# Fitting a nanobody to a GntR-type protein

This site on an HTH gntR-type domain-containing protein from Rhodobacterales mixes aromatic and aliphatic side chains with charged groups and exposed loop backbone. A binder has to cover the greasy patches without leaving their polar neighbours short of partners. All structures and binding verdicts here are predictions from modelled interfaces, not measurements.

Target: MKPKIDTPEIYEDLRNKLMTAYFKQGQKLKPSELTEHYSCSVNTIRETLFRLSTVGLVTAEEQRGFRSSPVSRQRQHDLTNFRITLEQQGVLQSMRNGGIEWEARLTASHHKLSHIESRISKTGDVVPVITPWCAAEWEFHETLVSASDSPVLRETFRSVYDQFRQQLVSPEHNYGFLEGNIVEHKRIVDAALTGNVDEVCVAIYDHLRRNLIRD

Starting nanobody: QVQLVESGGGSVQAGGSLRLSCAASGRTPSTYDFAWFRQAPGKERENVAVIRSLADNTYYAESVKGRFTISRDNAKNTVYLQMNSLKPEDTAVYYCAASYNLSGPIPSPSDYRYWGQGTQVTVSS

The predicted pose of the binder on its target:
């Protein structure tokens, strides 16, 4: 059964597919196939793909169509630098503004992510659980910045995070999974919950710095 | 509104080959993602292979990579699983499943709406 899907749901479904390796990086996105898949007008699909291009998940080439955005070491570096800045500032604001409810959410999201990642380490294969893993990954990092009093910071973090994930979700990067992330996430949580502002910033940098260009 | 019927199961010696077929009928089967799952006695159902409607790629579980090939023939609305170099560990009931997947590349068994009846594959040593 193929229910009618409204435009916001089509947008979210395509966004999720772009961030979870449904499409190969750089794959051409054909409006005719998407129109048939979603049972909608071609104008709806073109509008949706254009919206995704404005947030960097789709590349729109004049008269050449749409593609899932390609991998680029320079783009990965730029996104990583900005993600580090946003996440550091966001968690510092969360630590100032958040209370027991924020700490409870952070602990819960970390536990969920740690559980899923431990299972991946035992099986050696992320792909069967990539969707719930990506959701738990987002929830954890979103929670870190969630008590920030800057809606612009939180919205910008979502956009930068999504583009960052798209760069990594491929077989070549093990879909962004590394066993070392488990220890790194714990280091961040421990620093945040103990109020150690210097350590939380170092932990975030150390967690992400491998995605920077090195000489 | 999609019905799935598996065929091609049976018994085979280790090292042998089998080809499973999943005939899909109903409304617009070509727009669905298809998967093969298997379930051995006492174990949870596991994903074996996935073929997608919107992408040119496939997924295989590590335990079958290089030995199994999923393919589809949209003109016949049929999905195939070619199983080569079979091992006793491949013994299971194999299920064909279909989903109109609104998220991610590999849904869990609960995300698949349509299931076949299953076909037994037995690999003897």
């Amino acid at each position: 059964m193929k229910p009618k899907i409204d435009t916001p749901e089509i947008y979210e479904d395509l966004r999720n597919k772009l961030m979870t390796a449904y499409f190969k990086q750089g794959q051409k996105l054909k409006p005719s196939e998407l129109t048939e898949h979603y049972s909608c007008s071609v104008n709806t699909i073109r509008e949706t793909l254009f919206r995704l291009s404005t947030v960097g998940l789709v590349t729109a080439e004049e008269q050449r169509g749409f593609r899932s955005s390609p991998v680029s070491r320079q783009r990965q570096h730029d996104l990583t630098n900005f993600r580090i800045t946003l996440e550091q500032q966001g968690v510092l604001q969360s630590m100032r503004n958040g209370g027991i409810e924020w700490e409870a959410r952070l602990t819960a999201s970390h536990h969920k992510l740690s559980h899923i990642e431990s299972r991946i380490s035992k099986t050696g294969d992320v792909v069967p659980v990539i969707t719930p893993w990506c959701a738990a990954e987002w929830e954890f990092h979103e929670t870190l910045v969630s008590a920030s009093d800057s809606p612009v910071l939180r919205e910008t973090f979502r956009s930068v995070y999504d583009q960052f994930r798209q760069q990594l979700v491929s077989p070549e990067h093990n879909y962004g999974f590394l066993e070392g992330n488990i220890v790194e996430h714990k280091r961040i949580v421990d620093a945040a919950l103990t109020g150690n502002v210097d350590e939380v910033c170092v932990a975030i940098y150390d967690h992400l710095r491998r995605n920077l260009i090195r000489d | 509104q999609v019905q799935l019927v598996e065929s091609g199961g049976g018994s085979v010696q280790a090292g042998g080959s089998l080809r499973l077929s999943c005939a899909a009928s109903g409304r617009t089967p070509s727009t669905y993602d298809f998967a093969w799952f298997r379930q051995a006695p006492g174990k949870e159902r596991e994903n074996v292979a996935v073929i997608r409607s919107l992408a040119d790629n496939t997924y295989y579980a590590e335990s079958v990579k290089g030995r199994f090939t999923i393919s589809r023939d949209n003109a016949k609305n049929t999905v195939y699983l070619q199983m080569n170099s079979l091992k006793p560990e491949d013994t299971a009931v194999y299920y064909c499943a279909a989903s109109y997947n609104l998220s991610g590349p590999i849904p869990s068994p609960s995300d698949y709406r349509y299931w076949g009846q299953g076909t037994q594959v037995t690999v003897s040593s």

Numbering is sequential along each chain, not an antibody scheme. Target residues are introduced as such, and all others belong to the binder.

## Mutant 1

G104D+Y114R changed two CDR3 residues: G104 grazed target T20, Y22 and T131, and Y114 hydrogen-bonded to the target's M1 backbone. The mutant underperformed the starting design in silico. No reliable pose emerged, so either new charge could have been responsible.

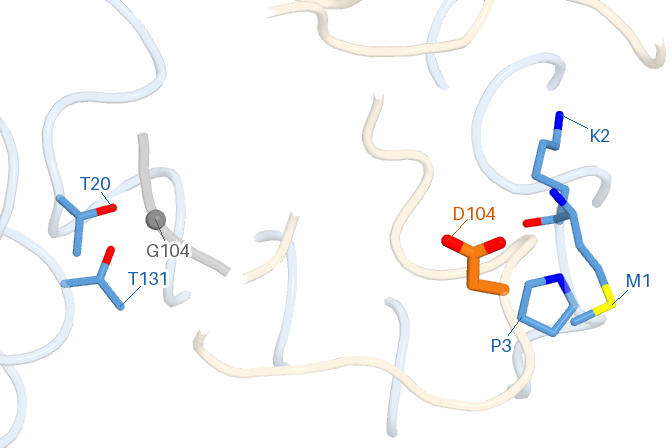
G104D overlaid on the earlier pose, with the old residue gray, the new orange and target M1, T20 and T131 blue. Here and below, any dashes link polar atoms that lie close in one sampled model; the text follows the consensus of the predictions, so the two can differ.

## Mutant 2

L102S+G104P replaced the same glycine and a leucine that lightly touched target D13 and K17. The pair was predicted to impair binding. Its placement was uncertain, though proline may have restricted the loop's backbone.

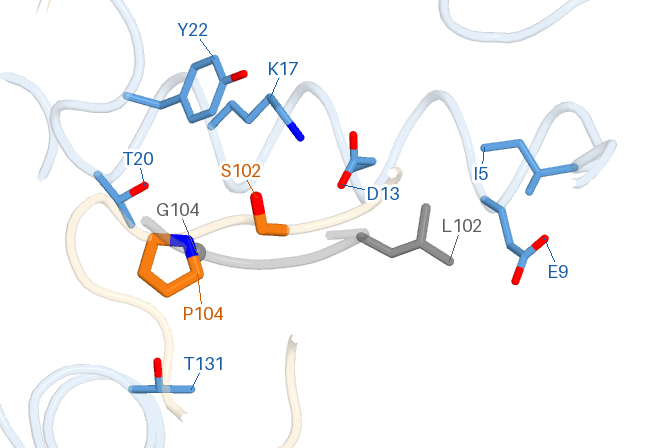
L102S+G104P near target D13, K17, T20 and T131.

## Mutant 3

G104L+Y114W enlarged the glycine near target T20 and the tyrosine bonded to target M1. This was a poorer predicted binder, without a dependable pose. Crowding at position 104 was one possible cause.

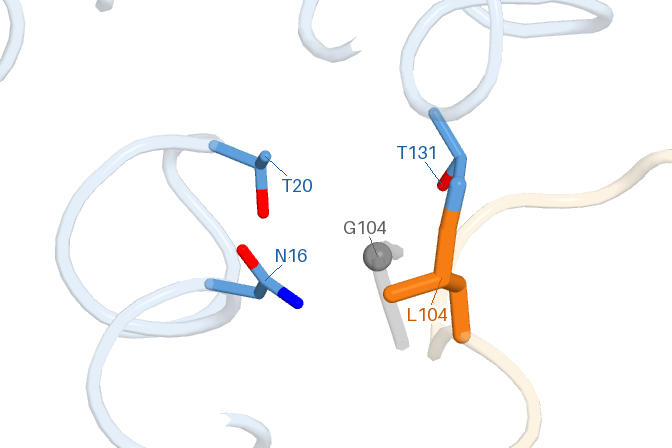
G104L beside target N16, T20 and T131.

## Mutant 4

A55L+Y100E altered a CDR2 alanine resting on target Y22 and a CDR3 tyrosine lying against target K2, I5 and H37. The mutant was expected to be a weaker binder. It could not be placed reliably, but a carboxylate would plausibly substitute poorly for the ring's broad surface.

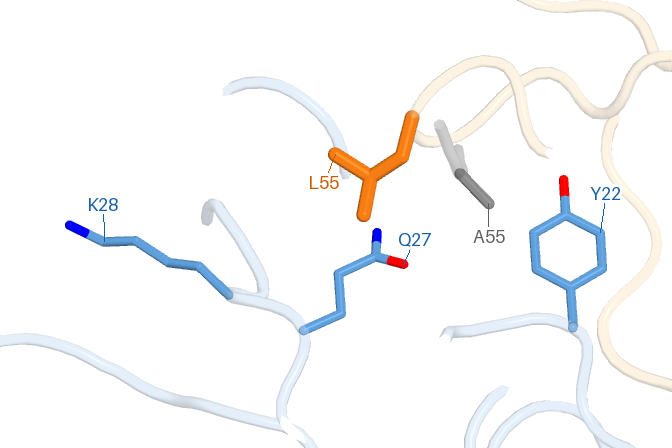
A55L overlaid on the earlier pose, near target Y22, Q27 and K28.

## Mutant 5

Y32I+N101Y replaced a CDR1 tyrosine bonded to the target's M1 backbone and a CDR3 asparagine grazing target D13 and K17. The swaps were predicted to be tolerated, without gain, and the starting design stayed. Y101 packed against target I5, D13 and Y38, but I32 made no lasting contact and Y100 lost its packing against target H37. Gains and losses may have cancelled.

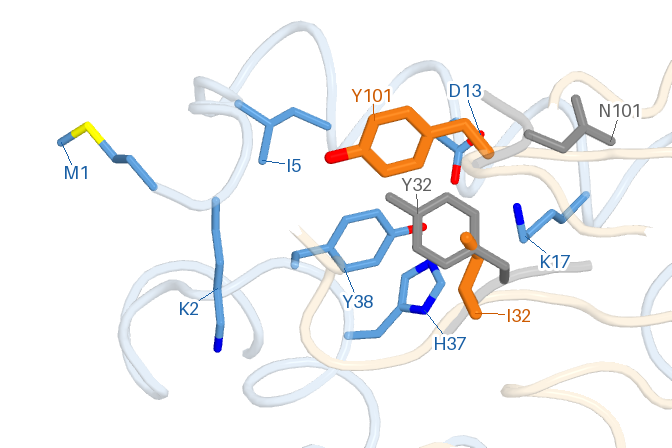
Y32I+N101Y with target M1, I5, D13 and Y38.

## Mutant 6

In F34M+S103T, the CDR1 phenylalanine had no persistent target contact, and the CDR3 serine skimmed target N16, K17 and T131. The mutant outperformed the starting design in silico and became the best design so far. T103 packed against target N16 and K17 and hydrogen-bonded to target T131, while M34 stayed out of contact. Threonine adds a methyl while keeping a hydroxyl, which probably suited this spot, although neither swap was tested alone.

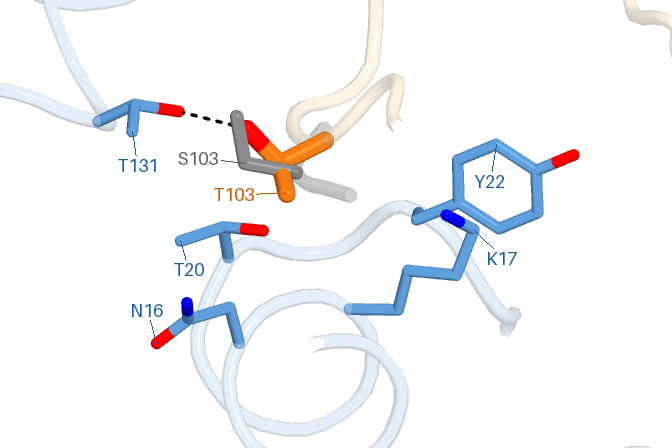
S103T near target N16, K17 and T131, with the old binder overlaid on the new pose.

## Mutant 7

T31S+G104F changed a CDR1 threonine that touched target E36 and bonded through its backbone to target H37, and the glycine whose backbone now bonded to target T20. The combination was predicted to be damaging. No trustworthy pose resulted, but a ring may have disturbed the glycine's close approach.

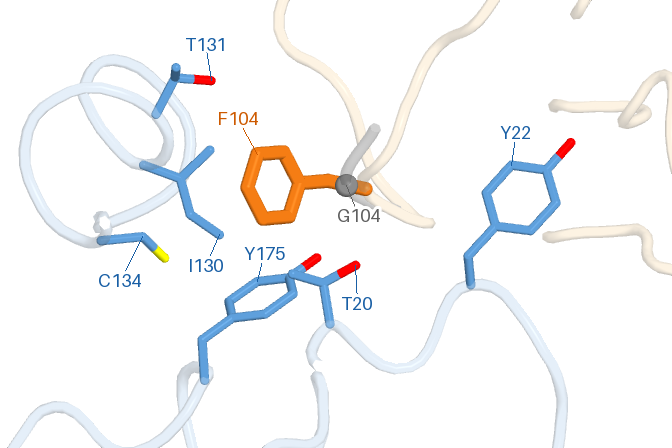
G104F among target T20, I130, C134 and Y175.

## Mutant 8

T31Y+G104W put aromatics at those same positions, beside target H37 and T20. It underperformed the best design so far in silico. In a shifted pose, Y31 met target K2, while W104 packed against target T20, I130, C134 and Y175 and bonded to target T131. S53 and L54 lost hydrogen bonds, suggesting that accommodating the rings had costs elsewhere.

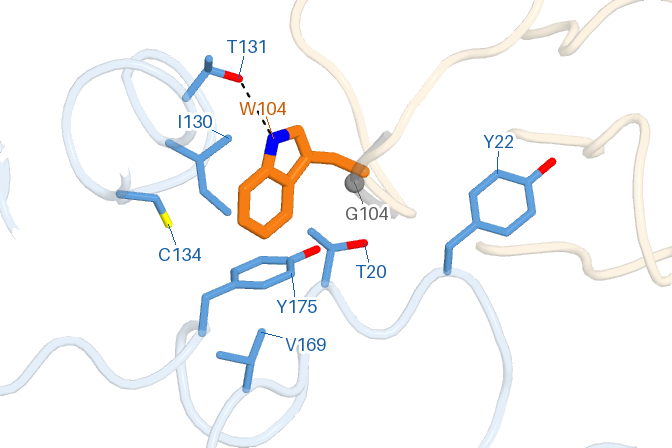
G104W with target T20, I130, T131, C134 and Y175.

## Mutant 9

R27L+L54R replaced a CDR1 arginine touching target K2 and the CDR2 leucine nestled among target K17, Y22, F23, E33, L34 and H37. The result was a far poorer predicted binder with no settled pose. That largely hydrophobic pocket probably could not accommodate a long, charged side chain.

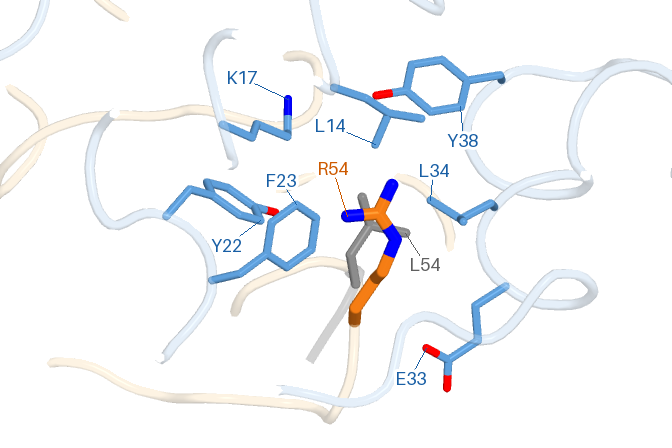
L54R overlaid on the earlier pose, among target K17, Y22, F23 and L34.

## Mutant 10

D33F+P105D removed a CDR1 aspartate hydrogen-bonded to target Y22 and a CDR3 proline lying on target V127, I130 and Y175. It was predicted to impair binding severely. The pose was unresolved, but losing a polar partner and putting charge on a greasy patch were both plausible costs.

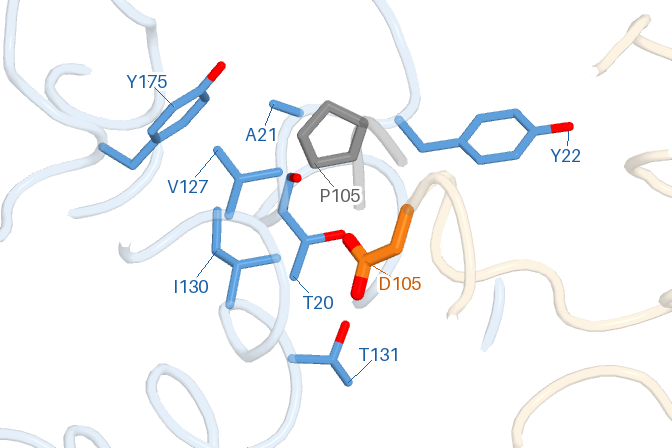
P105D overlaid on the earlier pose, near target V127, I130 and Y175.

## Mutant 11

S53A+I106F changed a CDR2 serine bonded to target H37 and a CDR3 isoleucine touching target V127. The pair performed about the same in silico and was not kept. A53 only brushed target Y22 and H37, and nearby contacts rearranged. F106 still met target V127, so its extra bulk apparently added little.

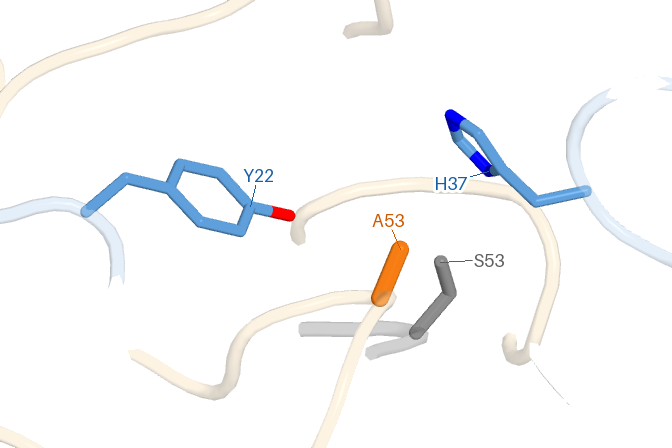
S53A beside target Y22 and H37.

## Mutant 12

L102S+S110E replaced a leucine whose backbone bonded to target K17 and a CDR3 serine without stable contacts. The swaps were predicted to be advantageous and were carried forward. S102 kept the backbone bond, N101 gained hydrogen bonds to target D13 and K17, and S53 switched from target H37 to Y22. A smaller residue may have let the loop settle, though E110 could have contributed. In hindsight, proline was the likelier problem in mutant 2.

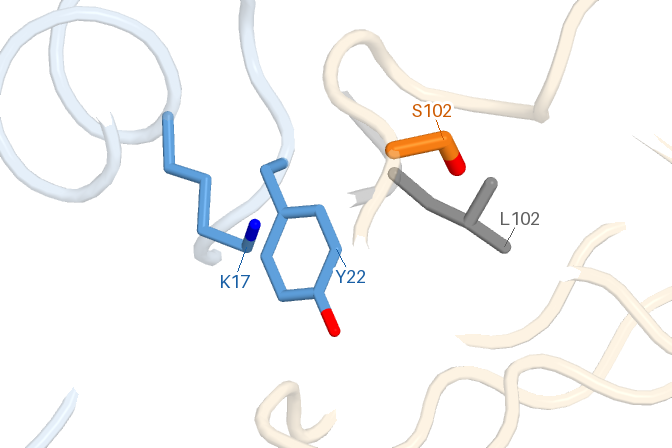
L102S beside target K17 and Y22.

## Mutant 13

Y100R+P105A altered the tyrosine then touching target I5 and the target's H37 backbone, and the proline on target I130 and Y175. A much weaker binder was predicted. R100 bonded to target H37 but no longer packed against I5, A105 retained only target Y175, and N101 lost its hydrogen bonds. Reduced nonpolar coverage probably contributed.

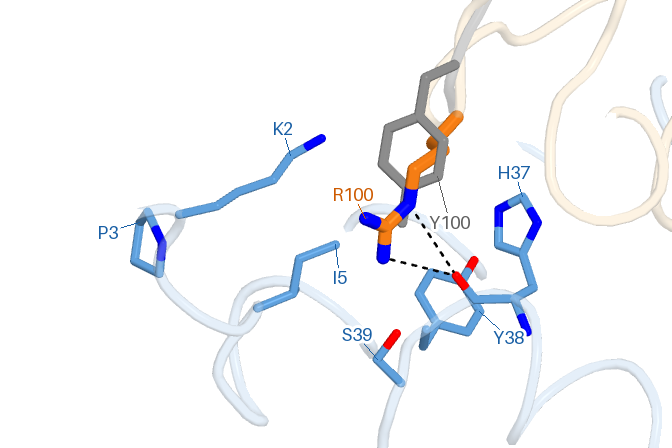
Y100R near target K2, I5 and H37.

## Mutant 14

A55G+N101G removed a methyl touching target Y22 and F23 and an amide bonded to target D13 and K17. This was predicted to improve binding and became the best design so far. The G55 backbone bonded to target E33, while G101 made only glancing contact. D33 and L54 regained packing against target Y22 and K17, respectively, so closer seating may have outweighed the lost bonds.

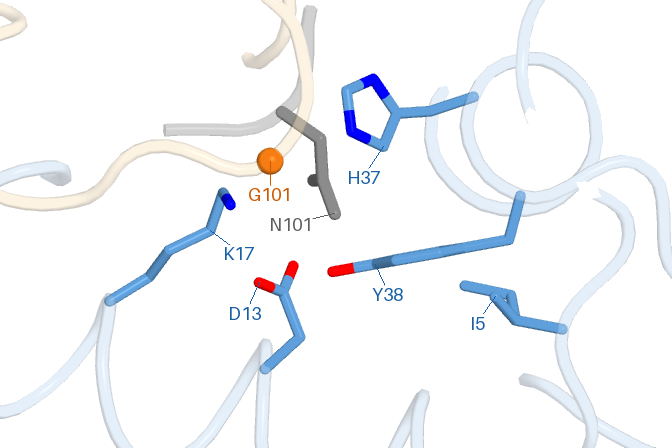
N101G near target D13, K17 and Y38.

## Mutant 15

G55R+T103Y enlarged the glycine bonded to target E33 and the threonine fitted against target N16, K17 and T131. The mutant underperformed heavily in silico. The pose moved, taking Y103 to target L168, G176, R210 and N211 and leaving R55 with only faint contacts. Either larger residue may have been too bulky for the original seat.

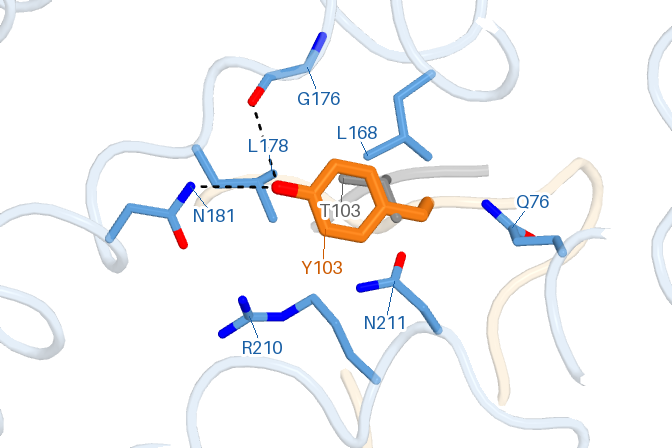
T103Y near target L168, G176, R210 and N211, with the old binder overlaid on the new pose.

## Mutant 16

L54Q+Y100F changed the pocket leucine beside target Y22 and F23, and the tyrosine that touched target K2 and H37 and bonded to the latter's backbone. The pair was predicted to be highly damaging, and no credible pose was found. Burying a polar amide was a likely cost, though the missing hydroxyl could also have mattered.

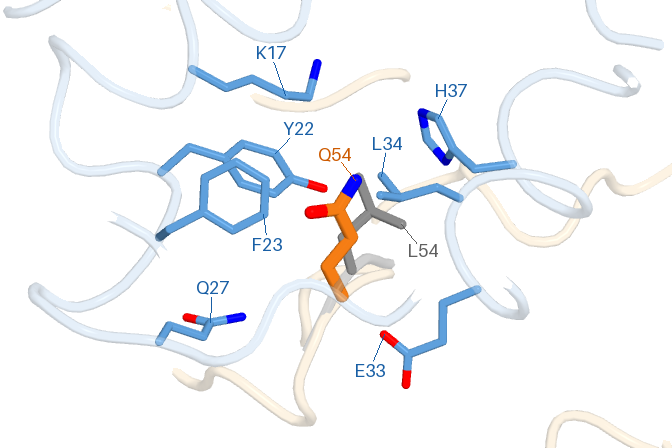
L54Q overlaid on the earlier pose, among target Y22, F23, L34 and H37.

## Mutant 17

R52L+S53A replaced a CDR2 arginine lying against target Y22 and the serine again bonded to target H37. The mutant was expected to be a stronger binder and was kept. L52 packed against target Y22, to which the A53 backbone also bonded. Leucine may have covered the ring without the cost of desolvating a charge, but its effect was not isolated.

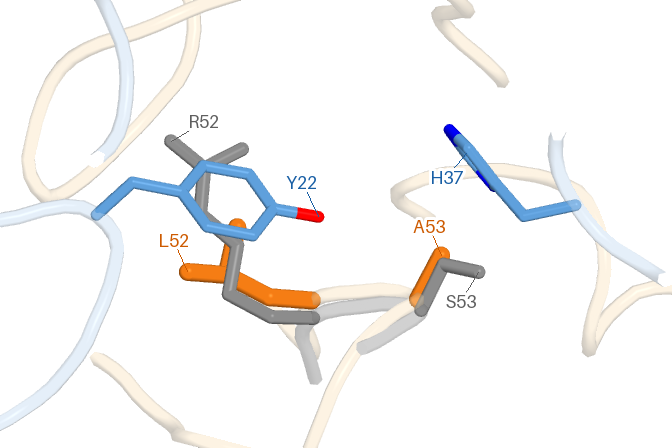
R52L+S53A beside target Y22 and H37.

## What the predictions favor

Mutant 17 was the overall best, a far better predicted binder than the start, with a confidently modelled interface. It carried F34M+R52L+S53A+A55G+N101G+L102S+S103T+S110E.

Final nanobody: QVQLVESGGGSVQAGGSLRLSCAASGRTPSTYDMAWFRQAPGKERENVAVILALGDNTYYAESVKGRFTISRDNAKNTVYLQMNSLKPEDTAVYYCAASYGSTGPIPSPEDYRYWGQGTQVTVSS

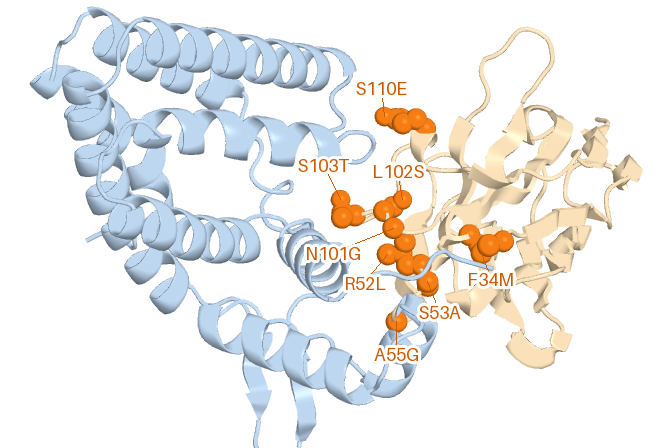
The final complex, with the target pale blue, the binder pale orange and changed side chains as orange spheres.

The predictions favor an interface built around target Y22, with L54 in the adjoining pocket, L52 against the ring and D33 supplying a hydrogen bond. In CDR3, they favor tyrosine at 100 against target K2, I5 and H37, threonine at 103 bonding to target T131, glycine at 104 against target T20, and proline at 105 on target V127, I130 and Y175. Small residues at 53, 55, 101 and 102 appear to suit a close, backbone-led approach.

They argue against polar or charged replacements for L54, bulk at 55 or 103, and replacing Y100, G104 or P105. Because every mutant carried paired swaps, these single-position preferences remain inferences.